Target, a DOMON-like domain-containing protein from Alphaproteobacteria: MRATLIPHVPETHVYPEAISVEFEREGGLLWLRFIIDDNPDFIAWPGDAPVGRADELWKHTCFEAFVTTDDGYREFNLSPSGQWASYRFDGYREGMRPADEVCVVEGLDGGRDYVALEGRIELPVEPRRLGLSAVIETVDGARTYWALAHPSDKPDFHHPDSFVLDLP

Starting nanobody binder, numbered sequentially along the chain: EVQLVESGGGLVQAGGSLRLSCAASGFTFRLNKMGWYRQAPGKQRVVVASIDNLGITNYPDSVKGRFTISRDNAKNTVYLQMNSLKPEDTAVYYCAKEALSDRYKNHWGQGTQVTVSS

Computed backbone of the complex, before any changes:
Amino acid sequence: MRATLIPHVPETHVYPEAISVEFEREGGLLWLRFIIDDNPDFIAWPGDAPVGRADELWKHTCFEAFVTTDDGYREFNLSPSGQWASYRFDGYREGMRPADEVCVVEGLDGGRDYVALEGRIELPVEPRRLGLSAVIETVDGARTYWALAHPSDKPDFHHPDSFVLDLP
Amino acid sequence: EVQLVESGGGLVQAGGSLRLSCAASGFTFRLNKMGWYRQAPGKQRVVVASIDNLGITNYPDSVKGRFTISRDNAKNTVYLQMNSLKPEDTAVYYCAKEALSDRYKNHWGQGTQVTVSS
């Protein structure tokens, strides 16, 4: 399946041109491929770091998935550094703590006119809806915020109205 | 547009060494996982070394300790140092820009022949 991410307003957007996400459920896993359709030379990539769980990955270029359940939601962060995070919430930004579900960052695939990040996340029991988002930091220090929907005037990836996809 | 050009193959006696090079162009080399594969006549192409964008390497047991993959991101080049060569290492060696999953296909060079005489 494939979805398109939308940059947040106000739109002074010149880079990147487009972001899309391919995704497919693999039993208890969700495979994800975030695709930036532009020259990757302008993206600021996180520096080298030990692979594993880390916090505050959203401070730099970072790809995110949100999975809802009957009792809250999970946030998954996938960094081009190979670092990742997972958090569990009881409601909108409530009760945040590390999740038991983990993810794997498979790595980057880049061409002259695109770059993609692939990963897999462990789905919680009885997953319902999916949110997808990205933070893109450019070499000039700017950040753009991308999601399936932007229900608020400010970027808010946790907003439940941004979780617009049904998981099969 | 992806181009991978292997060099350094040839004929070598058992126990000898060779160093293969792969010049890459048409993509952002430093961001991609690279690999070396080999194909003996009548057999499937199999991986013998891989190196990701973070410099992490992997080898099958058949070559571990004898083969070393490395990359030079400034030169867009990946290398394979092959030591203690055996006749069983005789194959065409291919450089690859590796797909991250089997949902996508590798990009391949044209290959370079390595022949190890007994």

All structures and binding outcomes described here are predicted rather than measured.

## Candidate 1: F27Q

Binder F27, in CDR1, only grazes target G110 and G111. Our model estimates that F27Q diminishes binding relative to the starting design, which remains the incumbent. The variant has no reliable pose. Such marginal contacts do not explain the loss, although the ring may help support the CDR1 loop.

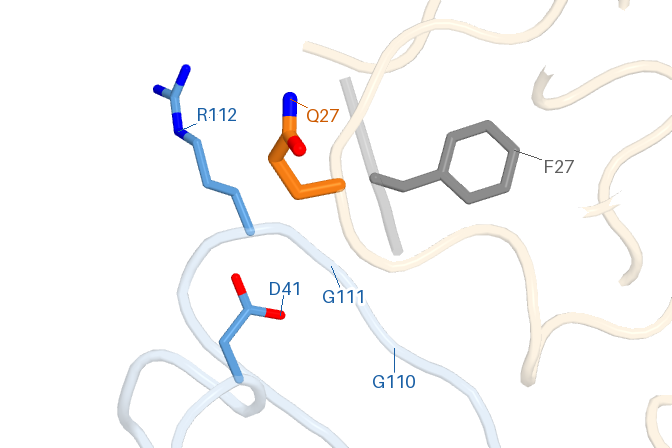
F27Q overlaid on the incumbent's pose near target D41, G110, G111 and R112, with the old side chain gray, the new one orange and target residues blue. The close-ups each come from a single predicted structure, whose polar contacts are dashed; the discussion ignores those that don't recur across predictions.

## Candidate 2: N32H

Binder N32, in CDR1, rests against target D109 and G110 and hydrogen-bonds to the G110 backbone. In predicted binding, N32H versus the incumbent gives a large advantage to the incumbent. The variant cannot be placed with confidence. The bulkier imidazole probably cannot reproduce the amide's close fit against the target backbone.

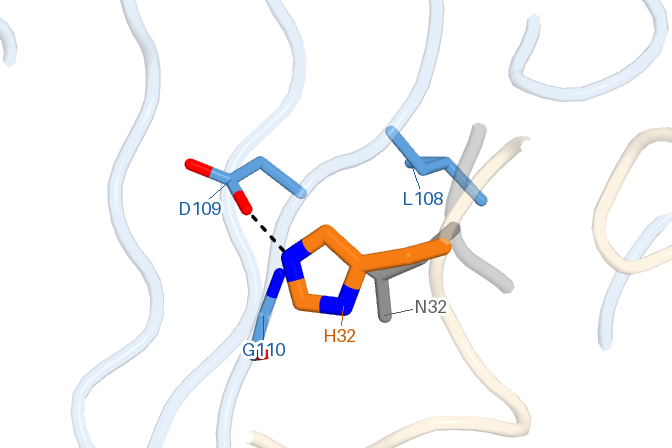
N32H beside target L108, D109 and G110.

## Candidate 3: L100R

Binder L100, in CDR3, lies against target E106, G107, L108, D109 and E118. For L100R, the computed consequence is that binding worsens sharply. No dependable pose emerges. Despite the nearby acids, the site seems to suit a compact hydrophobic side chain better than a long, charged one.

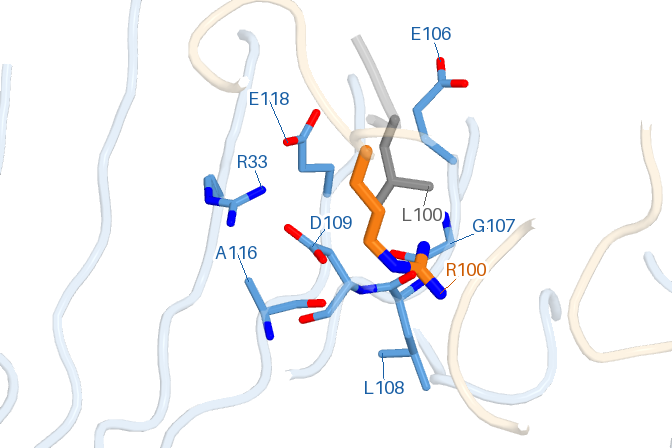
L100R overlaid on the incumbent's pose, with target R33, E106, G107, L108, D109, A116 and E118.

## Candidate 4: R103F

Binder R103, in CDR3, forms salt bridges with target E24 and E26, contacts W31 and sits near the like charge of R120. Our model estimates that R103F greatly diminishes binding. The variant's placement is uncertain. Phenylalanine offers the two glutamates no polar partner, which may account for the loss.

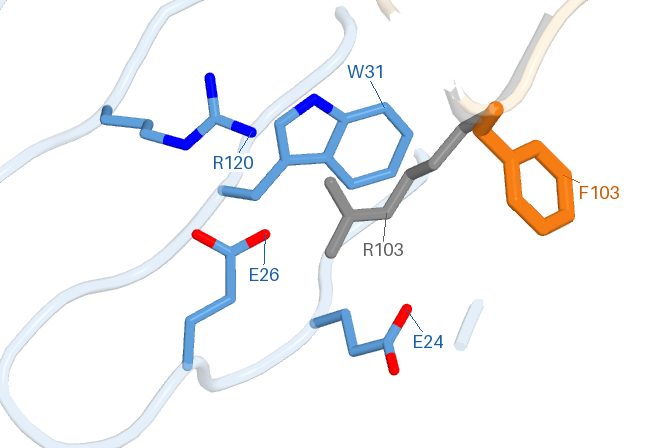
R103F overlaid on the incumbent's pose, with target E24, E26, W31 and R120.

## Candidate 5: L31D

Binder L31, in CDR1, nestles against target P40 and W45. Between L31D and the incumbent, modelled binding heavily favors the incumbent. No convincing complex is obtained, probably because removing water from a carboxylate is costly and this nonpolar patch offers little in return.

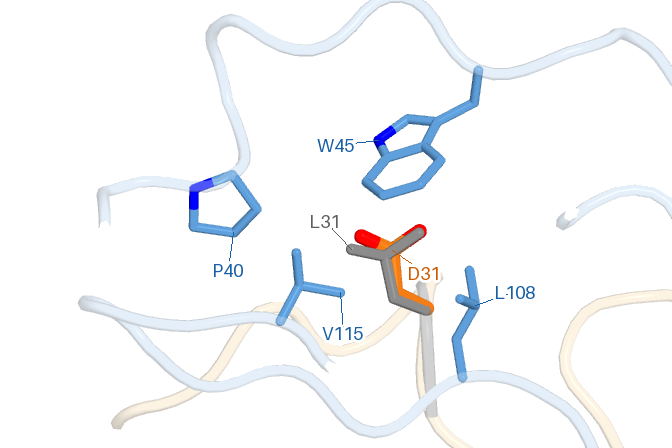
L31D overlaid on the incumbent's pose, with target P40, W45, L108 and V115.

## Candidate 6: R30W

Binder R30, in CDR1, makes a salt bridge with target D41. With R30W, predicted binding improves, and the variant becomes the incumbent.

The tryptophan gives up the salt bridge and packs against target W45. Elsewhere, binder N32 stops packing against target G110, and binder L100 leaves target E106. Contact between the two large aromatic side chains plausibly outweighs these losses.

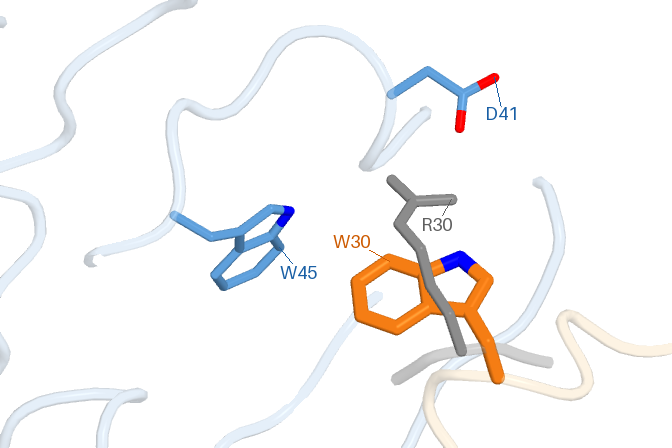
R30W with target D41 and W45.

## Candidate 7: E98I

Binder E98, in CDR3, has no persistent contact with the target. Our model estimates that E98I leaves binding about the same, and the replacement is not kept. Isoleucine does not engage the target either. Binder K97 loses its salt bridge to target D109, and binder R103 its packing against target E26, suggesting that neither contact is decisive.

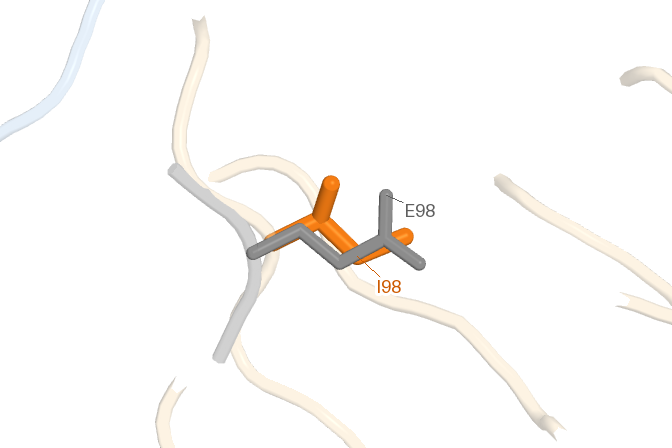
E98I, with no target residue near enough to draw.

## Candidate 8: N32Y

In the incumbent, binder N32 still touches target D109 and hydrogen-bonds to the G110 backbone. N32Y versus the incumbent is predicted to leave the incumbent far ahead in binding. Like histidine, tyrosine yields no trustworthy pose, reinforcing the inference that a ring does not fit here.

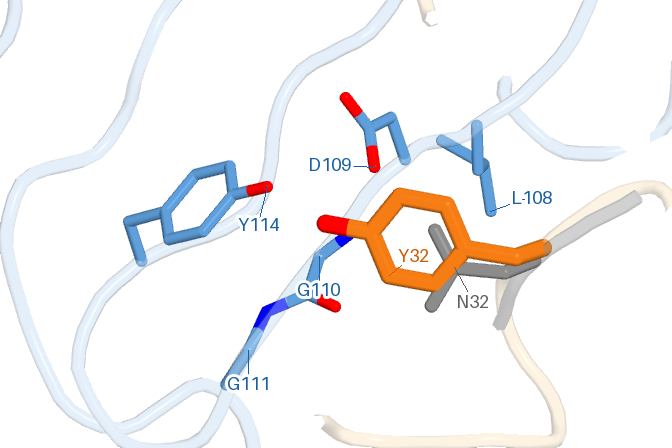
N32Y overlaid on the incumbent's pose, with target L108, D109, G110, G111 and Y114.

## Candidate 9: R103Y

Binder R103 lies against target E24, E26 and W31, forming salt bridges with both glutamates while close to target R120. For R103Y, the modelled consequence is that binding improves, and it joins R30W in the incumbent.

Tyrosine keeps all that packing and hydrogen-bonds to E26. It probably relieves repulsion from R120 while still giving the glutamate a polar partner, which the earlier phenylalanine could not do.

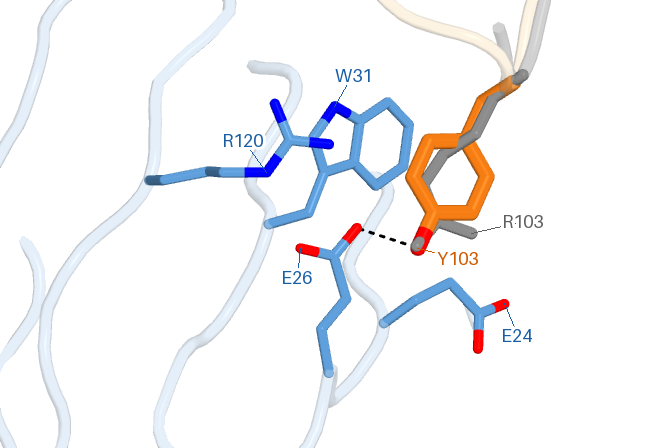
R103Y with target E24, E26, W31 and R120.

## Candidate 10: N53Y

Binder N53, in CDR2, makes only glancing contact with target L108. Our model estimates that N53Y boosts binding, so the incumbent becomes R30W+N53Y+R103Y.

The tyrosine settles against target P80, G107 and L108 and hydrogen-bonds to the P80 backbone, apparently filling space that asparagine leaves open. Binder L54 regains a contact with target S81 seen in the starting design, and binder Y104 gains a hydrogen bond to target R33. The salt bridge from binder K97 to target D109 disappears, again suggesting that it is dispensable.

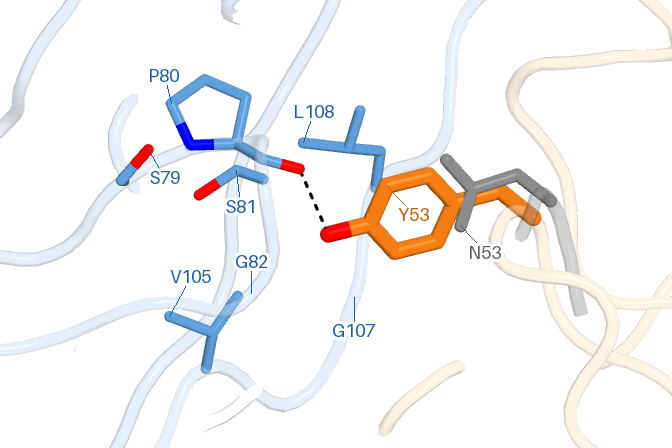
N53Y with target S79, P80, S81, G82, V105, G107 and L108.

## Candidate 11: Y104N

Binder Y104, in CDR3, hydrogen-bonds to target E22 and R33 and leans on W31 and R33. Comparing Y104N with the incumbent, computed binding favors the incumbent by a wide margin.

Asparagine makes no lasting target contact, probably because it lacks the ring's reach and surface. Binder S101 also loses its hydrogen bond to target W31, while binder T28 loses its backbone hydrogen bond with target G110 and its packing against G111. The disturbance thus extends to CDR1.

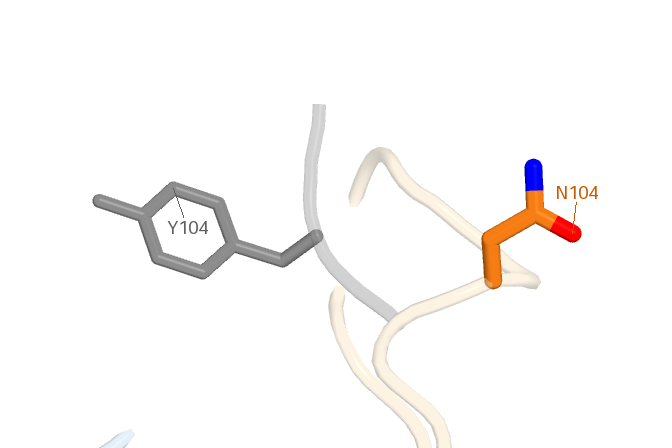
Y104N, with the incumbent overlaid on the new pose and no target residue near enough to draw.

## Candidate 12: Y104R

Y104R puts a long, positively charged side chain in place of the same binder tyrosine, which contacts target E22, W31 and R33. The predicted consequence is much weaker binding.

Arginine also fails to hold a target contact. Binder L100 gains packing against target D109, but binder L31 leaves target L108, and the hydrogen bonds from binder T28 to target G110 and binder S101 to target W31 vanish again. Length alone appears insufficient, and both replacements point to a need for tyrosine's combination of ring and hydroxyl.

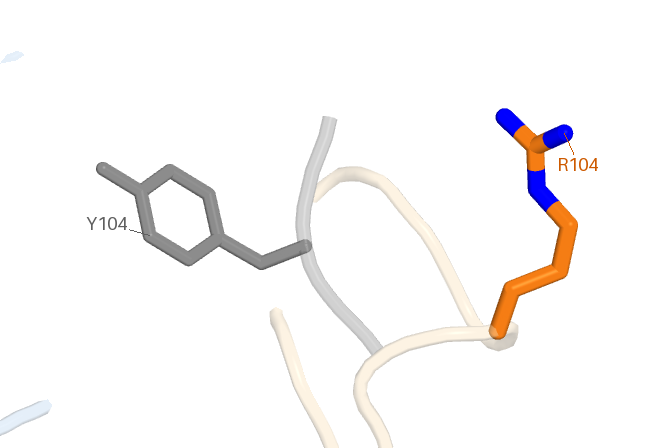
Y104R, with the incumbent overlaid on the new pose and no target residue within drawing range.

## Candidate 13: W30F

Binder W30 rests on target W45. Our model estimates that W30F diminishes binding, so tryptophan stays. Phenylalanine maintains no contact with the target. Aromatic character alone seems inadequate here, and the larger indole is probably needed to reach W45.

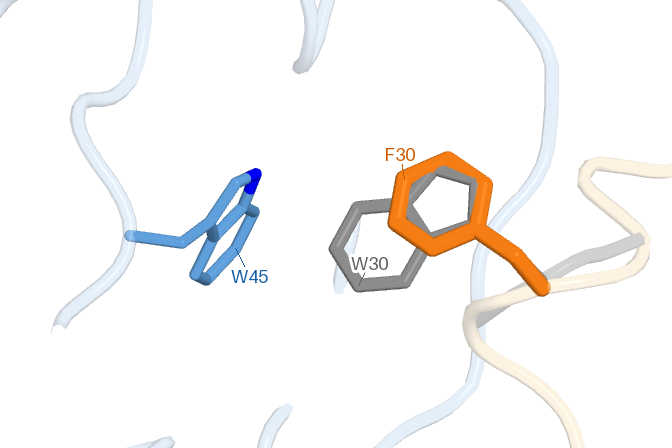
W30F with target W45.

## Candidate 14: L31I

Binder L31 now contacts target P40, W45, L108, G110 and V115. In L31I versus the incumbent, the expected binding advantage goes to the incumbent.

Isoleucine retains P40, L108 and V115 and adds target D109, but loses W45 and G110. Binder T28 also loses its backbone hydrogen bond with G110, and binder L54 its contact with target S81. Branching nearer the backbone probably spoils the fit, so shape seems to matter alongside hydrophobicity.

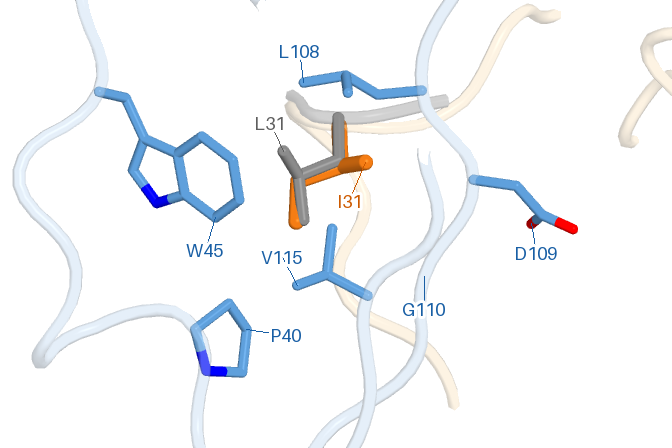
L31I with target P40, W45, L108, D109, G110 and V115.

## Candidate 15: N32H

N32H is now made in the R30W+N53Y+R103Y background, where binder N32 still meets target D109 and hydrogen-bonds to the G110 backbone. The modelled consequence is that binding worsens severely. Once more there is no reliable pose, suggesting that the gains elsewhere cannot compensate for a poor fit at this position.

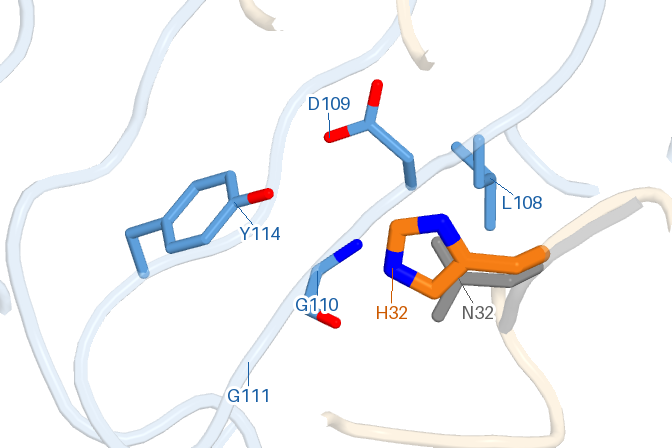
N32H overlaid on the incumbent's pose, with target L108, D109, G110, G111 and Y114.

## Candidate 16: Y103F

Binder Y103 lies against target E24, E26 and W31 and hydrogen-bonds to E26. Y103F removes only its hydroxyl. Our model estimates that this greatly diminishes binding, and the incumbent stands.

Phenylalanine preserves the packing but lacks the hydrogen bond. Together with R103F, this suggests that a side chain lying against these acids needs to donate a hydrogen bond, as both arginine and tyrosine can.

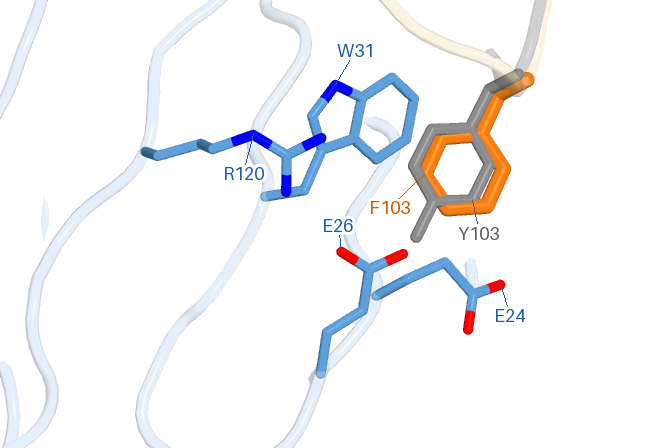
Y103F with target E24, E26, W31 and R120.

## Final design and target preferences

The best design overall is R30W+N53Y+R103Y, which is predicted to bind far better than the starting nanobody and has a confidently modelled interface.

Final sequence: EVQLVESGGGLVQAGGSLRLSCAASGFTFWLNKMGWYRQAPGKQRVVVASIDYLGITNYPDSVKGRFTISRDNAKNTVYLQMNSLKPEDTAVYYCAKEALSDYYKNHWGQGTQVTVSS

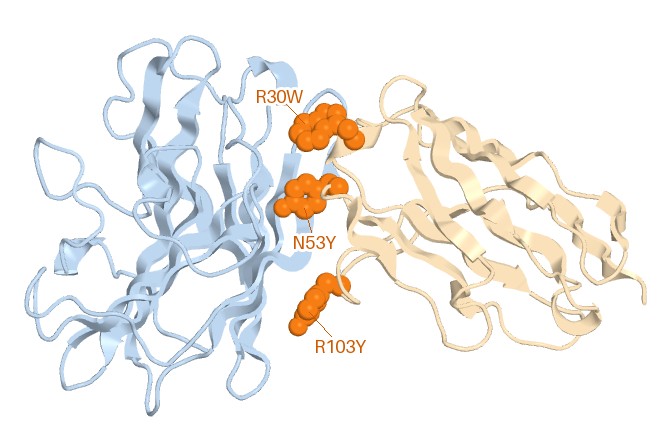
The final complex, with the target pale blue, the binder pale orange and the side chains of R30W+N53Y+R103Y as orange spheres.

In CDR1, the predictions favor a large aromatic residue at binder position 30 to reach target W45, and leucine at 31 to fit the nonpolar patch of target P40, W45, L108 and V115. They also favor the small amide of binder N32, which, like binder T28, hydrogen-bonds to the backbone of target G110. In CDR2, they favor tyrosine at 53, which spans target P80, G107 and L108 while binder L54 meets target S81.

In CDR3, they favor leucine at 100 against target G107, L108 and E118, next to binder S101, which hydrogen-bonds to target W31 and E118. Tyrosines are preferred at binder positions 103 and 104. Both pack against target W31, with the first hydrogen-bonding to target E26 and the second to target E22 and R33.

The predictions argue against rings at binder position 32, aspartate or isoleucine at 31, arginine at 100, phenylalanine at 30 or 103, and giving up the aromatic residues at 27 or 104. Although the target site is rich in acids, the predictions favor well-fitted packing with specific hydrogen bonds over the preservation of salt bridges.